User: How does a minibinder grip a site where hydrophobic side chains and small alanines lie on strands, bordered by loops rich in acidic and polar groups? The target is a PorT family protein from Sphingobacteriaceae, and the binder is helical, with 92 residues.

Target sequence: MKKVLLTICLAAATLTTFAQAPTFGIKGGVNFAKLQISAEGTDMTASSGNNTLFNAGVFVDFKFDKVSVQPGLFATAKGGKFSSNLMDDEGNALQDASAKFNLLYLQVPVNVVYHAPVTGGEFFFGAGPFVGYGISGKATANDGSSSQSEDVNFGDDGEFKTIDAGVNGIAGFKFANGFLLNLNYDLGLTNIANNSGDGRIKTRVFGISVGYQF

Starting binder: GLSEEEKLLRFMGAFVHVYSKLARYFAKIALKQIEDEEDRERARREYAEFERAAEEFENPSPEKFVKVMREFARLLRFLAEALRRERERRAQ

Modelled complex:
């Protein structure tokens, strides 16, 4: 964590030397999260069901003409939904309940963003790396009427690894008055599964958010 | 390189691993909530049947994978029903 924060701070200081005054923004929204399951040594993959979660955070925008570098700090919920779709011996569906993993990360993306001005605002498109640090996790069971949760630990002794790293992409529209609409996609490139043998789990998150840039 | 069958069995193993984690958490959640001893005892038995199926998958085959998934579904159904009964008992 400290090395990532230090790197962001040093990059920000360097960019401030050569950029316009930076601006600040907030955004938050809904995440549609899945976990991709695969096995080492194969090209076979499958996705979990969707888990609808949230994101919220802040960002700084260091703009150079039509291109900017945009580090951020977000509380990003990730995870996936798992249910039984198997049939019993008689061919009847057995799906009456489901389980979810809800994994909350403190996440730092650093995007390079292109801005395309139009009347009333600008479109923007960006991508960059992200690193997420898992801060809490839950396994949640649903039976159709209520949900129950059990804590899930991160780290070497936990069910999931602490670090999730990958590539983030964003696209959206920033209105002249400062409001913005944002789509984002997190493509996890690192395995977050612990003690899984050849099994691998990677995060996939699509998000829709609104925000304001001061 | 791995044959196509070996790739499939490894992939099925990844699913068994994930569903074993879920089964453990479902059973744990249920046993914290269920007070009825008959339901608790059956919950433990259903979990043990799932665990046995998952252990048999250490020597993997597609048939054993289907058994793991069937035992998971049976466990999930029973735990959901037992939790529903427990809530009904407490509401009275």
């Amino acid at each position: 964590m400290k090395k990532v924060l230090l790197t962001i701070c040093l990059a920000a200081a360097t960019l401030t030397t050569f950029a316009q005054a930076p601006t600040f923004g907030i955004k938050g929204g809904v995440n549609f999260a899945k976990l991709q399951i695969s096995a080492e040594g194969t090209d076979m993959t499958a996705s979990s069901g969707n888990n609808t979660l949230f994101n919220a955070g802040v960002f700084v925008d260091f703009k150079f003409d039509k291109v900017s570098v945009q580090p951020g700090l977000f509380a990003t919920a990730k995870g996936g939904k798992f249910s039984s779709n198997l049939m019993d011996d008689e061919g009847n569906a057995l799906q009456d309940a489901s389980a979810k993993f809800n994994l909350l990360y403190l996440q730092v993306p650093v995007n390079v963003v292109y801005h395309a001005p139009v009347t009333g605002g600008e479109f923007f498109f960006g991508a960059g790396p992200f690193v997420g640090y898992g801060i809490s996790g839950k396994a949640t069971a649903n039976d159709g009427s209520s949900s129950q949760s059990e804590d899930v630990n991160f780290g070497d002794d936990g069910e999931f690894k602490t670090i999730d790293a990958g590539v983030n992409g964003i696209a959206g529209f920033k209105f002249a008055n400062g409001f913005l609409l944002n789509l984002n996609y997190d493509l996890g490139l690192t395995n977050i599964a612990n003690n899984s043998g050849d099994g691998r789990i990677k995060t996939r998150v699509f998000g829709i958010s609104v925000g304001y840039q001061f | 390189g791995l044959s196509e069958e070996e790739k499939l069995l490894r992939f099925m193993g990844a699913f068994v691993h994930v569903y074993s984690k879920l089964a453990r958490y479902f059973a744990k959640i249920a046993l914290k909530q269920i007070e009825d001893e008959e339901d608790r005892e059956r919950a433990r038995r259903e979990y043990a049947e799932f665990e046995r199926a998952a252990e048999e998958f250490e020597n993997p085959s597609p048939e054993k994978f289907v058994k793991v998934m069937r035992e998971f579904a049976r466990l999930l159904r029973f735990l959901a029903e037992a939790l529903r009964r427990e809530r009904e008992r407490r509401a009275q």

Model: It has to cover nonpolar surface without paying too much to strip water from nearby charges. All structures and binding outcomes here are predictions, with no measurements behind them. Each step is compared with the working design, the best so far.

User: Take V18->F + I29->F. Binder V18 touches target I37 and F82, and binder I29 lies along target Q148, S149 and E150. Does this variant outperform the start?

Model: No, it is predicted to underperform, so the start stays. No reliable bound arrangement emerges. The larger rings may not fit, but neither can be blamed individually.

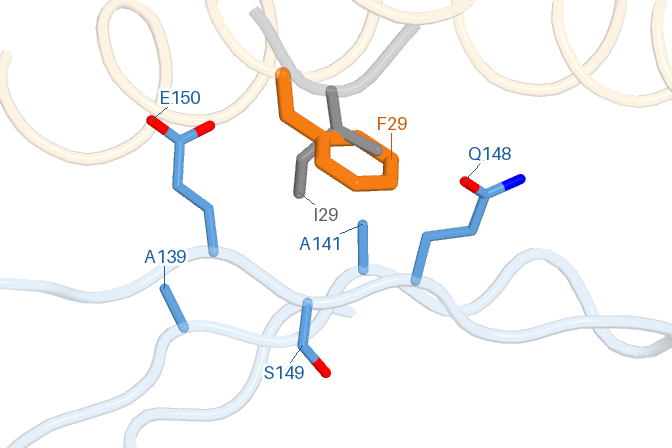
Binder I29->F beside target A139, A141, Q148, S149 and E150, with the old side chain gray, the new one orange and target residues blue. Only one of the repeated predictions is pictured each time, with dashes for its possible hydrogen bonds; some don't hold up in repeat predictions, and the text doesn't count them.

User: Say we engineer K21->M, replacing a lysine that forms a salt bridge with target E159. Gain, loss or no real change?

Model: A large predicted gain, and this becomes the working design. Binder M21 rests against target E159 and F160. A flexible, uncharged chain probably suits this partly nonpolar spot, where a salt bridge may not repay the cost of desolvating lysine.

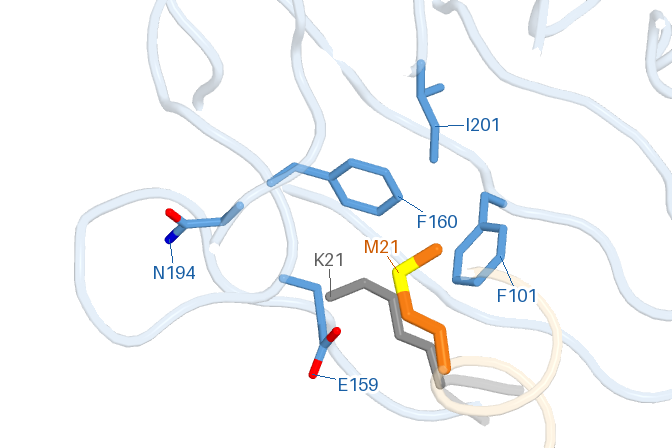
Binder K21->M with target F101, E159, F160, N194 and I201.

User: Binder F15 contacts target I37 and A46, and binder F26 contacts target A99 and A141. Does F15->L + F26->H reduce affinity?

Model: No, predicted affinity increases, and both mutations carry forward. Binder L15 keeps target I37, and binder H26 keeps target A141. Elsewhere, binder L8 and V18 reach target M44 and I201 respectively, and binder Y25 hydrogen-bonds to target E159, while contacts with target G41, L86 and D89 lapse. Smaller side chains may let the helix settle differently, though their separate effects are unknown.

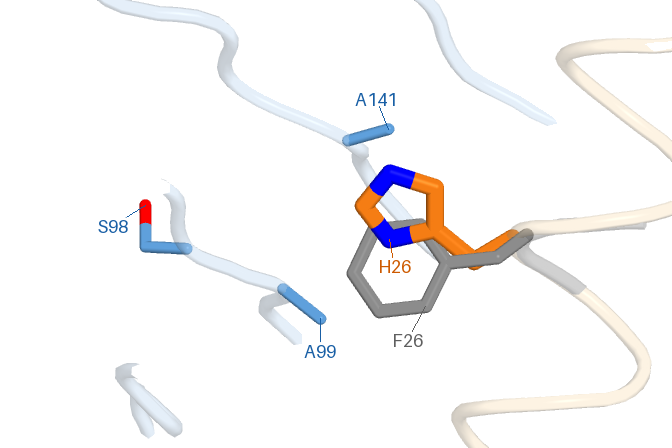
Binder F26->H with target S98, A99 and A141.

User: R77->D, where the arginine in binder helix 3 leans on target L94: good idea or bad?

Model: Neither, really. Predicted binding holds steady, and the working design keeps R77. Aspartate only grazes target L94, suggesting that neither this contact nor the positive charge matters much.

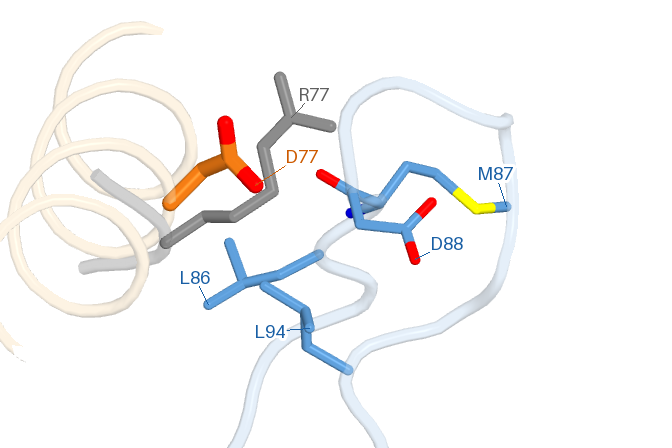
Binder R77->D with target L86, M87, D88 and L94.

User: Summarise the consequence of A14->E. The binder's alanine lightly brushes target I37, S38, A39 and G199.

Model: Reduced binding is predicted, so alanine stays. Glutamate meets target A39, D198 and G199 and hydrogen-bonds to the G199 backbone. It also brings a negative charge close to target D198, and that repulsion probably outweighs the added contacts.

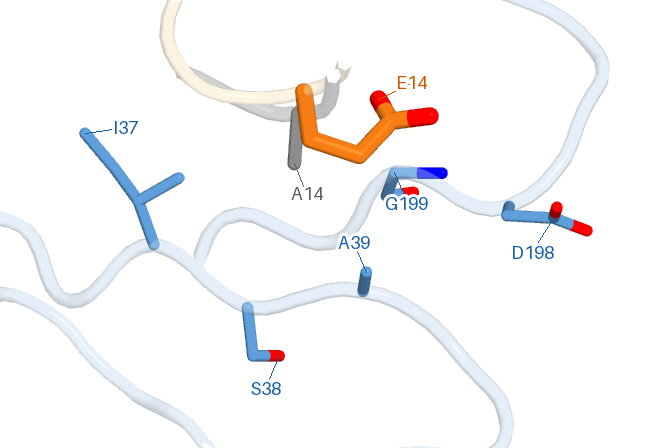
Binder A14->E with target I37, S38, A39, D198 and G199.

User: Binder F11 lies across target S38, M44, T45 and A46. Is it fair to say F11->W outperforms the working design?

Model: No, it underperforms in the prediction and is set aside. Tryptophan retains target M44, T45 and A46 but loses S38. Its larger ring system seems to match this surface less well.

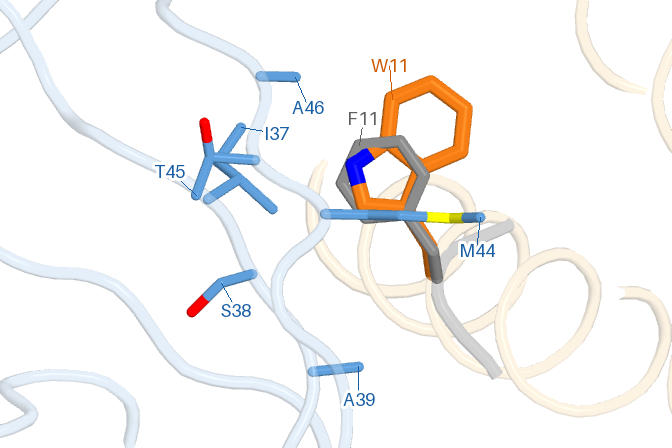
Binder F11->W with target I37, S38, A39, M44, T45 and A46.

User: Binder R10 hydrogen-bonds to the target E40 backbone and lies against target D198, forming a salt bridge. Say we introduce R10->Y. Gain, loss or no real change?

Model: A predicted loss, so arginine remains. Tyrosine only skims target A39, E40 and T42. The likely cost is losing both polar links, which a long, positively charged side chain can make at once.

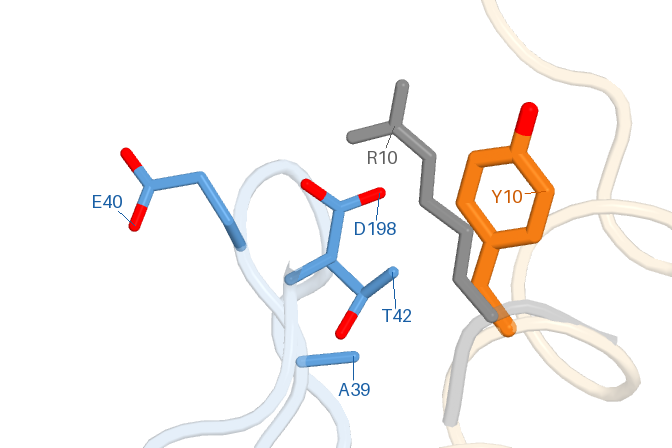
Binder R10->Y with target A39, E40, T42 and D198.

User: In the working design, M21 sits against target F101 and E159. Does M21->Y reduce affinity?

Model: Yes, computed affinity decreases, and methionine stays. Tyrosine keeps target E159 and hydrogen-bonds to the target N194 backbone, but loses F101. A rigid ring may be unable to follow the surface as methionine does.

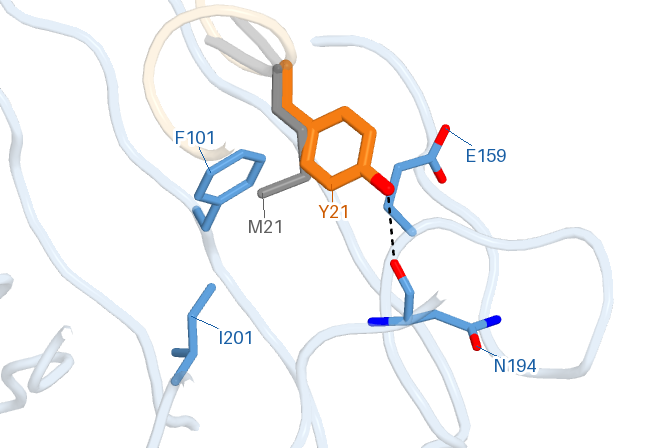
Binder M21->Y with target F101, E159, N194 and I201.

User: F11->I, replacing the ring that covers target S38, M44, T45 and A46: good idea or bad?

Model: Bad idea by the prediction; binding drops, and phenylalanine is kept. Isoleucine reaches target S38 and M44 but not T45 or A46, and binder R10 lies less closely against target D198. Hydrophobicity alone appears insufficient without the ring's flat reach.

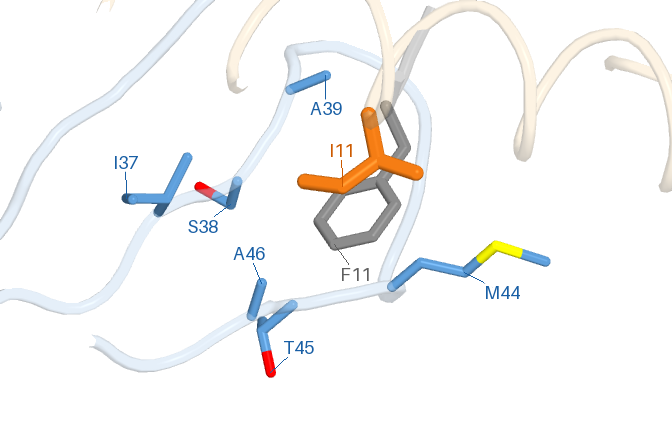
Binder F11->I with target I37, S38, A39, M44, T45 and A46.

User: Summarise M21->K + L22->F. Binder M21 touches target F101 and E159, while binder L22 touches target F82, A99 and F101.

Model: Reduced binding is expected, so neither is adopted. Lysine contacts target F101 and makes a salt bridge and a backbone hydrogen bond with target E159, which loses its hydrogen bond to binder Y25. Phenylalanine keeps leucine's partners and adds target K100. The earlier K21->M result makes lysine the likely liability, but the effect of L22->F alone is unresolved.

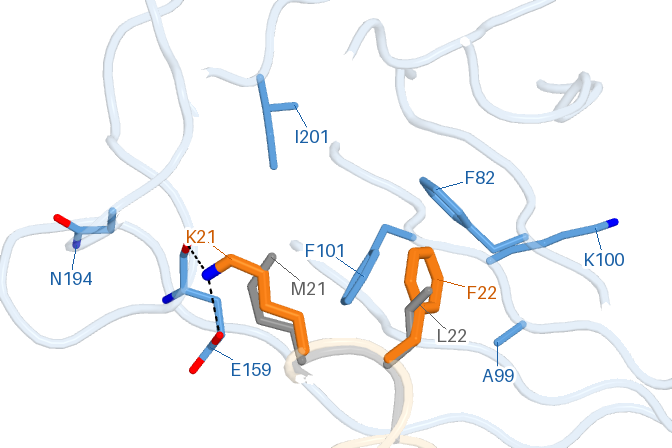
Binder M21->K + L22->F with target F82, A99, K100, F101, E159, N194 and I201.

User: Binder L8 rests on target M44. Does L8->R outperform the working design?

Model: No, predicted performance is on par, and leucine stays. Arginine also touches target M44, and binder R77 picks up target D88. The nonpolar stem of the new arginine may stand in for leucine.

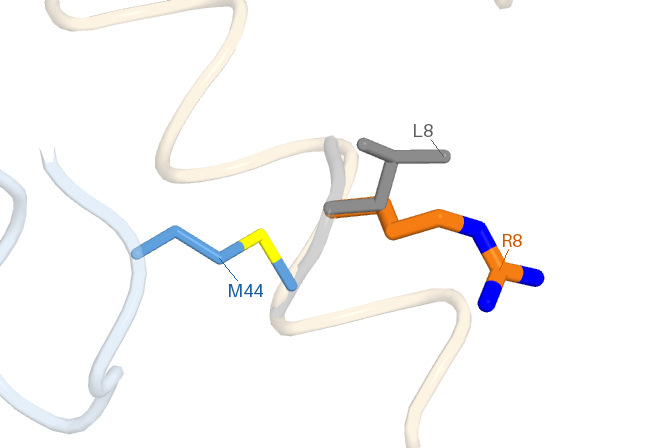
Binder L8->R with target M44.

User: Suppose we make R77->V, replacing the arginine that contacts target L94. Gain, loss or no real change?

Model: No real change is predicted, so the working design stands. Valine still contacts target L94. Together with the aspartate result, this suggests a tolerant position.

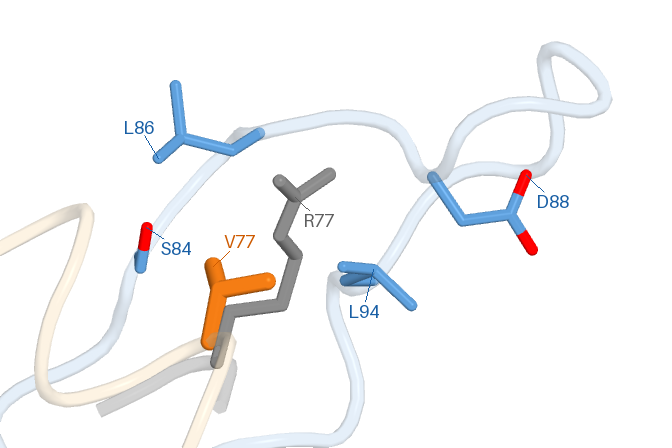
Binder R77->V with target S84, L86, D88 and L94.

User: Does R10->A reduce affinity? That arginine links the target's E40 backbone and D198 side chain.

Model: Yes, modelled affinity falls, and arginine is retained. Alanine hardly reaches target A39 and makes neither link. Since both a small residue and an aromatic one fall short, arginine's polar interactions are probably what count.

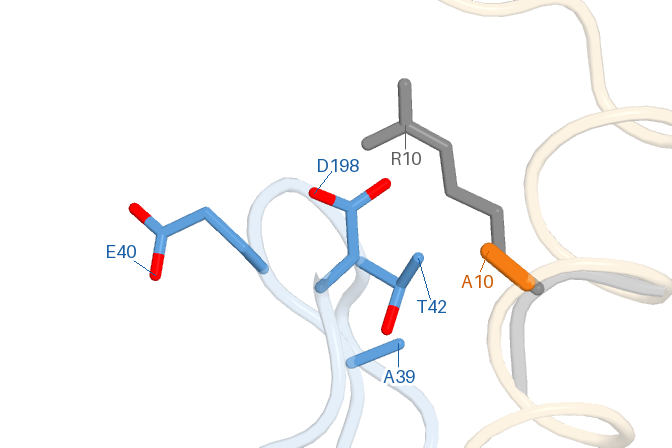
Binder R10->A with target A39, E40, T42 and D198.

User: F72->Y, at a position in binder helix 3 that currently has no stable target contact: good idea or bad?

Model: Good idea; predicted affinity rises, and tyrosine joins the working design. It only brushes target S84, so its own contacts do not explain the gain. Elsewhere, binder L2, M21 and Y25 gain target G41, F160 and F101 respectively, while binder L15, H26 and R87 lose target I37, A141 and S146. A small shift in how the binder sits may be responsible.

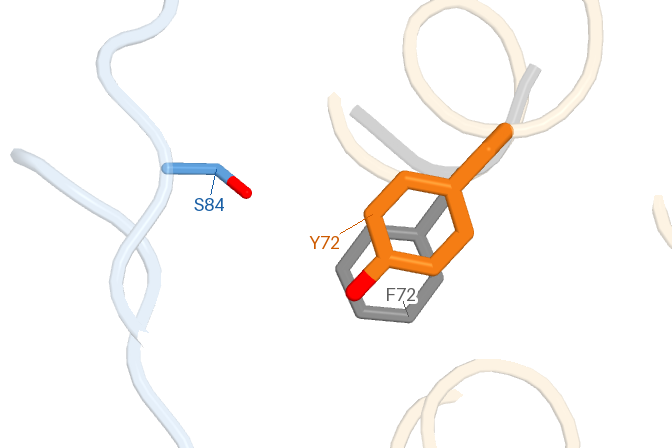
Binder F72->Y with target S84.

User: Summarise F11->T + Q33->E. Binder F11 spans target S38, M44, T45 and A46, and binder Q33 touches target Q148.

Model: Greatly reduced binding is predicted, and the pair is dropped. Threonine keeps only target M44, while glutamate still meets target Q148. Binder R10 and M21 also lose packing against target D198 and F160 respectively, although new contacts appear, including a salt bridge from binder K7 to target D43. The other position 11 variants point to the missing ring, but the added negative charge could contribute.

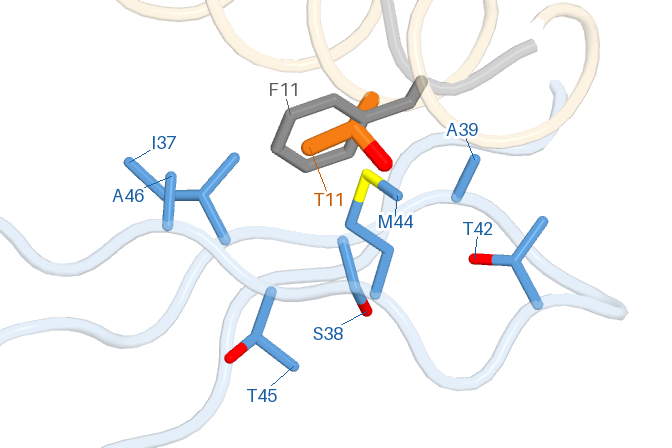
Binder F11->T with target I37, S38, A39, T42, M44, T45 and A46.

User: With binder Y72 in place, M21 contacts target F101, E159 and F160. Does M21->Y outperform this working design?

Model: No, it is again predicted to underperform, so methionine remains. Tyrosine touches target E159 and hydrogen-bonds to the backbones of target E159 and N194, but loses both phenylalanines. Those polar bonds apparently cannot replace the nonpolar packing.

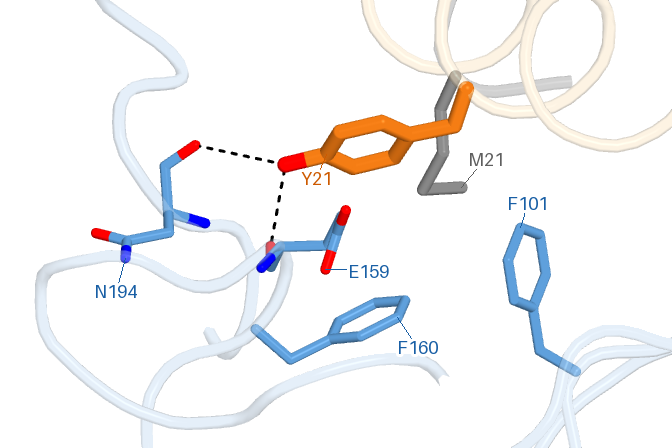
Binder M21->Y with target F101, E159, F160 and N194.

User: Say we engineer I29->L + L83->V. Binder I29 lies on target A141, Q148, S149 and E150, and binder L83 just reaches target D143. Gain, loss or no real change?

Model: No real change in computed binding, and neither carries forward. Leucine keeps those partners and adds target T140, while valine stays at the fringe of target D143. Binder M21 loses target E159, and binder R87 loses its salt bridge to target D143. The swaps may be harmless, or their effects may cancel.

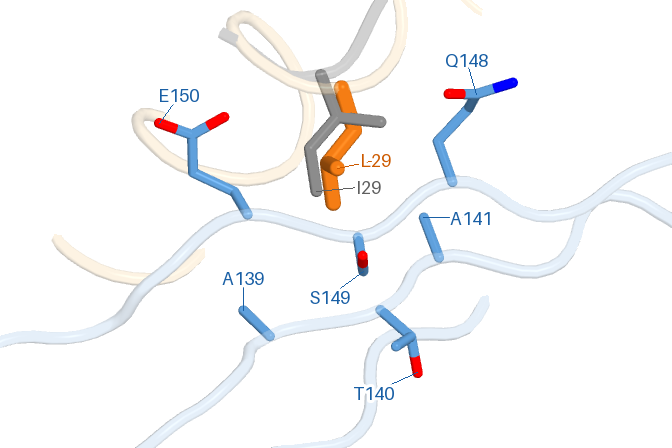
Binder I29->L with target A139, T140, A141, Q148, S149 and E150.

User: Which design ranks highest overall?

Model: The one carrying F15->L + K21->M + F26->H + F72->Y. It is predicted to bind far better than the start, with a confidently modelled interface.

Its sequence: GLSEEEKLLRFMGALVHVYSMLARYHAKIALKQIEDEEDRERARREYAEFERAAEEFENPSPEKFVKVMREYARLLRFLAEALRRERERRAQ

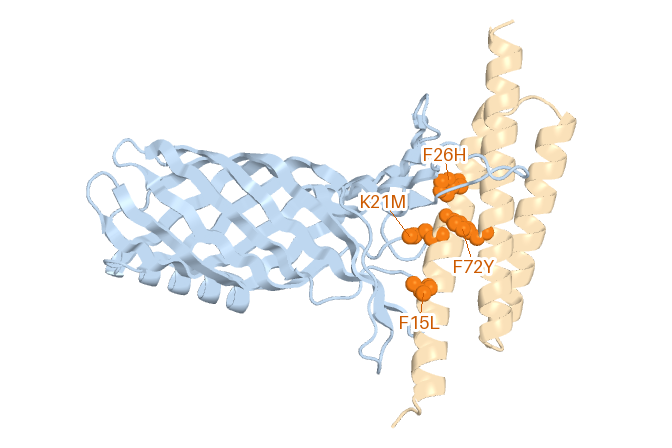
The whole final complex, with the target pale blue, the binder pale orange and side chains that differ from the start as orange spheres.

User: What does this target want from a binder?

Model: The predictions favor an interface carried mainly by binder helix 1. The clearest preferences are arginine at 10, linking target E40 and D198; phenylalanine at 11, covering target S38 and M44 through A46; and flexible, nonpolar methionine at 21, against target F101, E159 and F160. Binder V18, L22, Y25 and I29 extend the packing across the strands. Binder R24, K32 and R87 pair with target E159, E150 and D143 respectively, though no step tests them.

The predictions also favor binder L15 and H26 as a pair, and Y72 for unclear reasons, while positions 8 and 77 tolerate the replacements tried. They argue against glutamate at binder position 14 near target D198, tyrosine or alanine at 10, a larger ring or no ring at 11, lysine or tyrosine at 21, and phenylalanines at 18 and 29 together. An extra hydrogen bond appears to be a poor trade when it costs nonpolar packing or brings like charges together.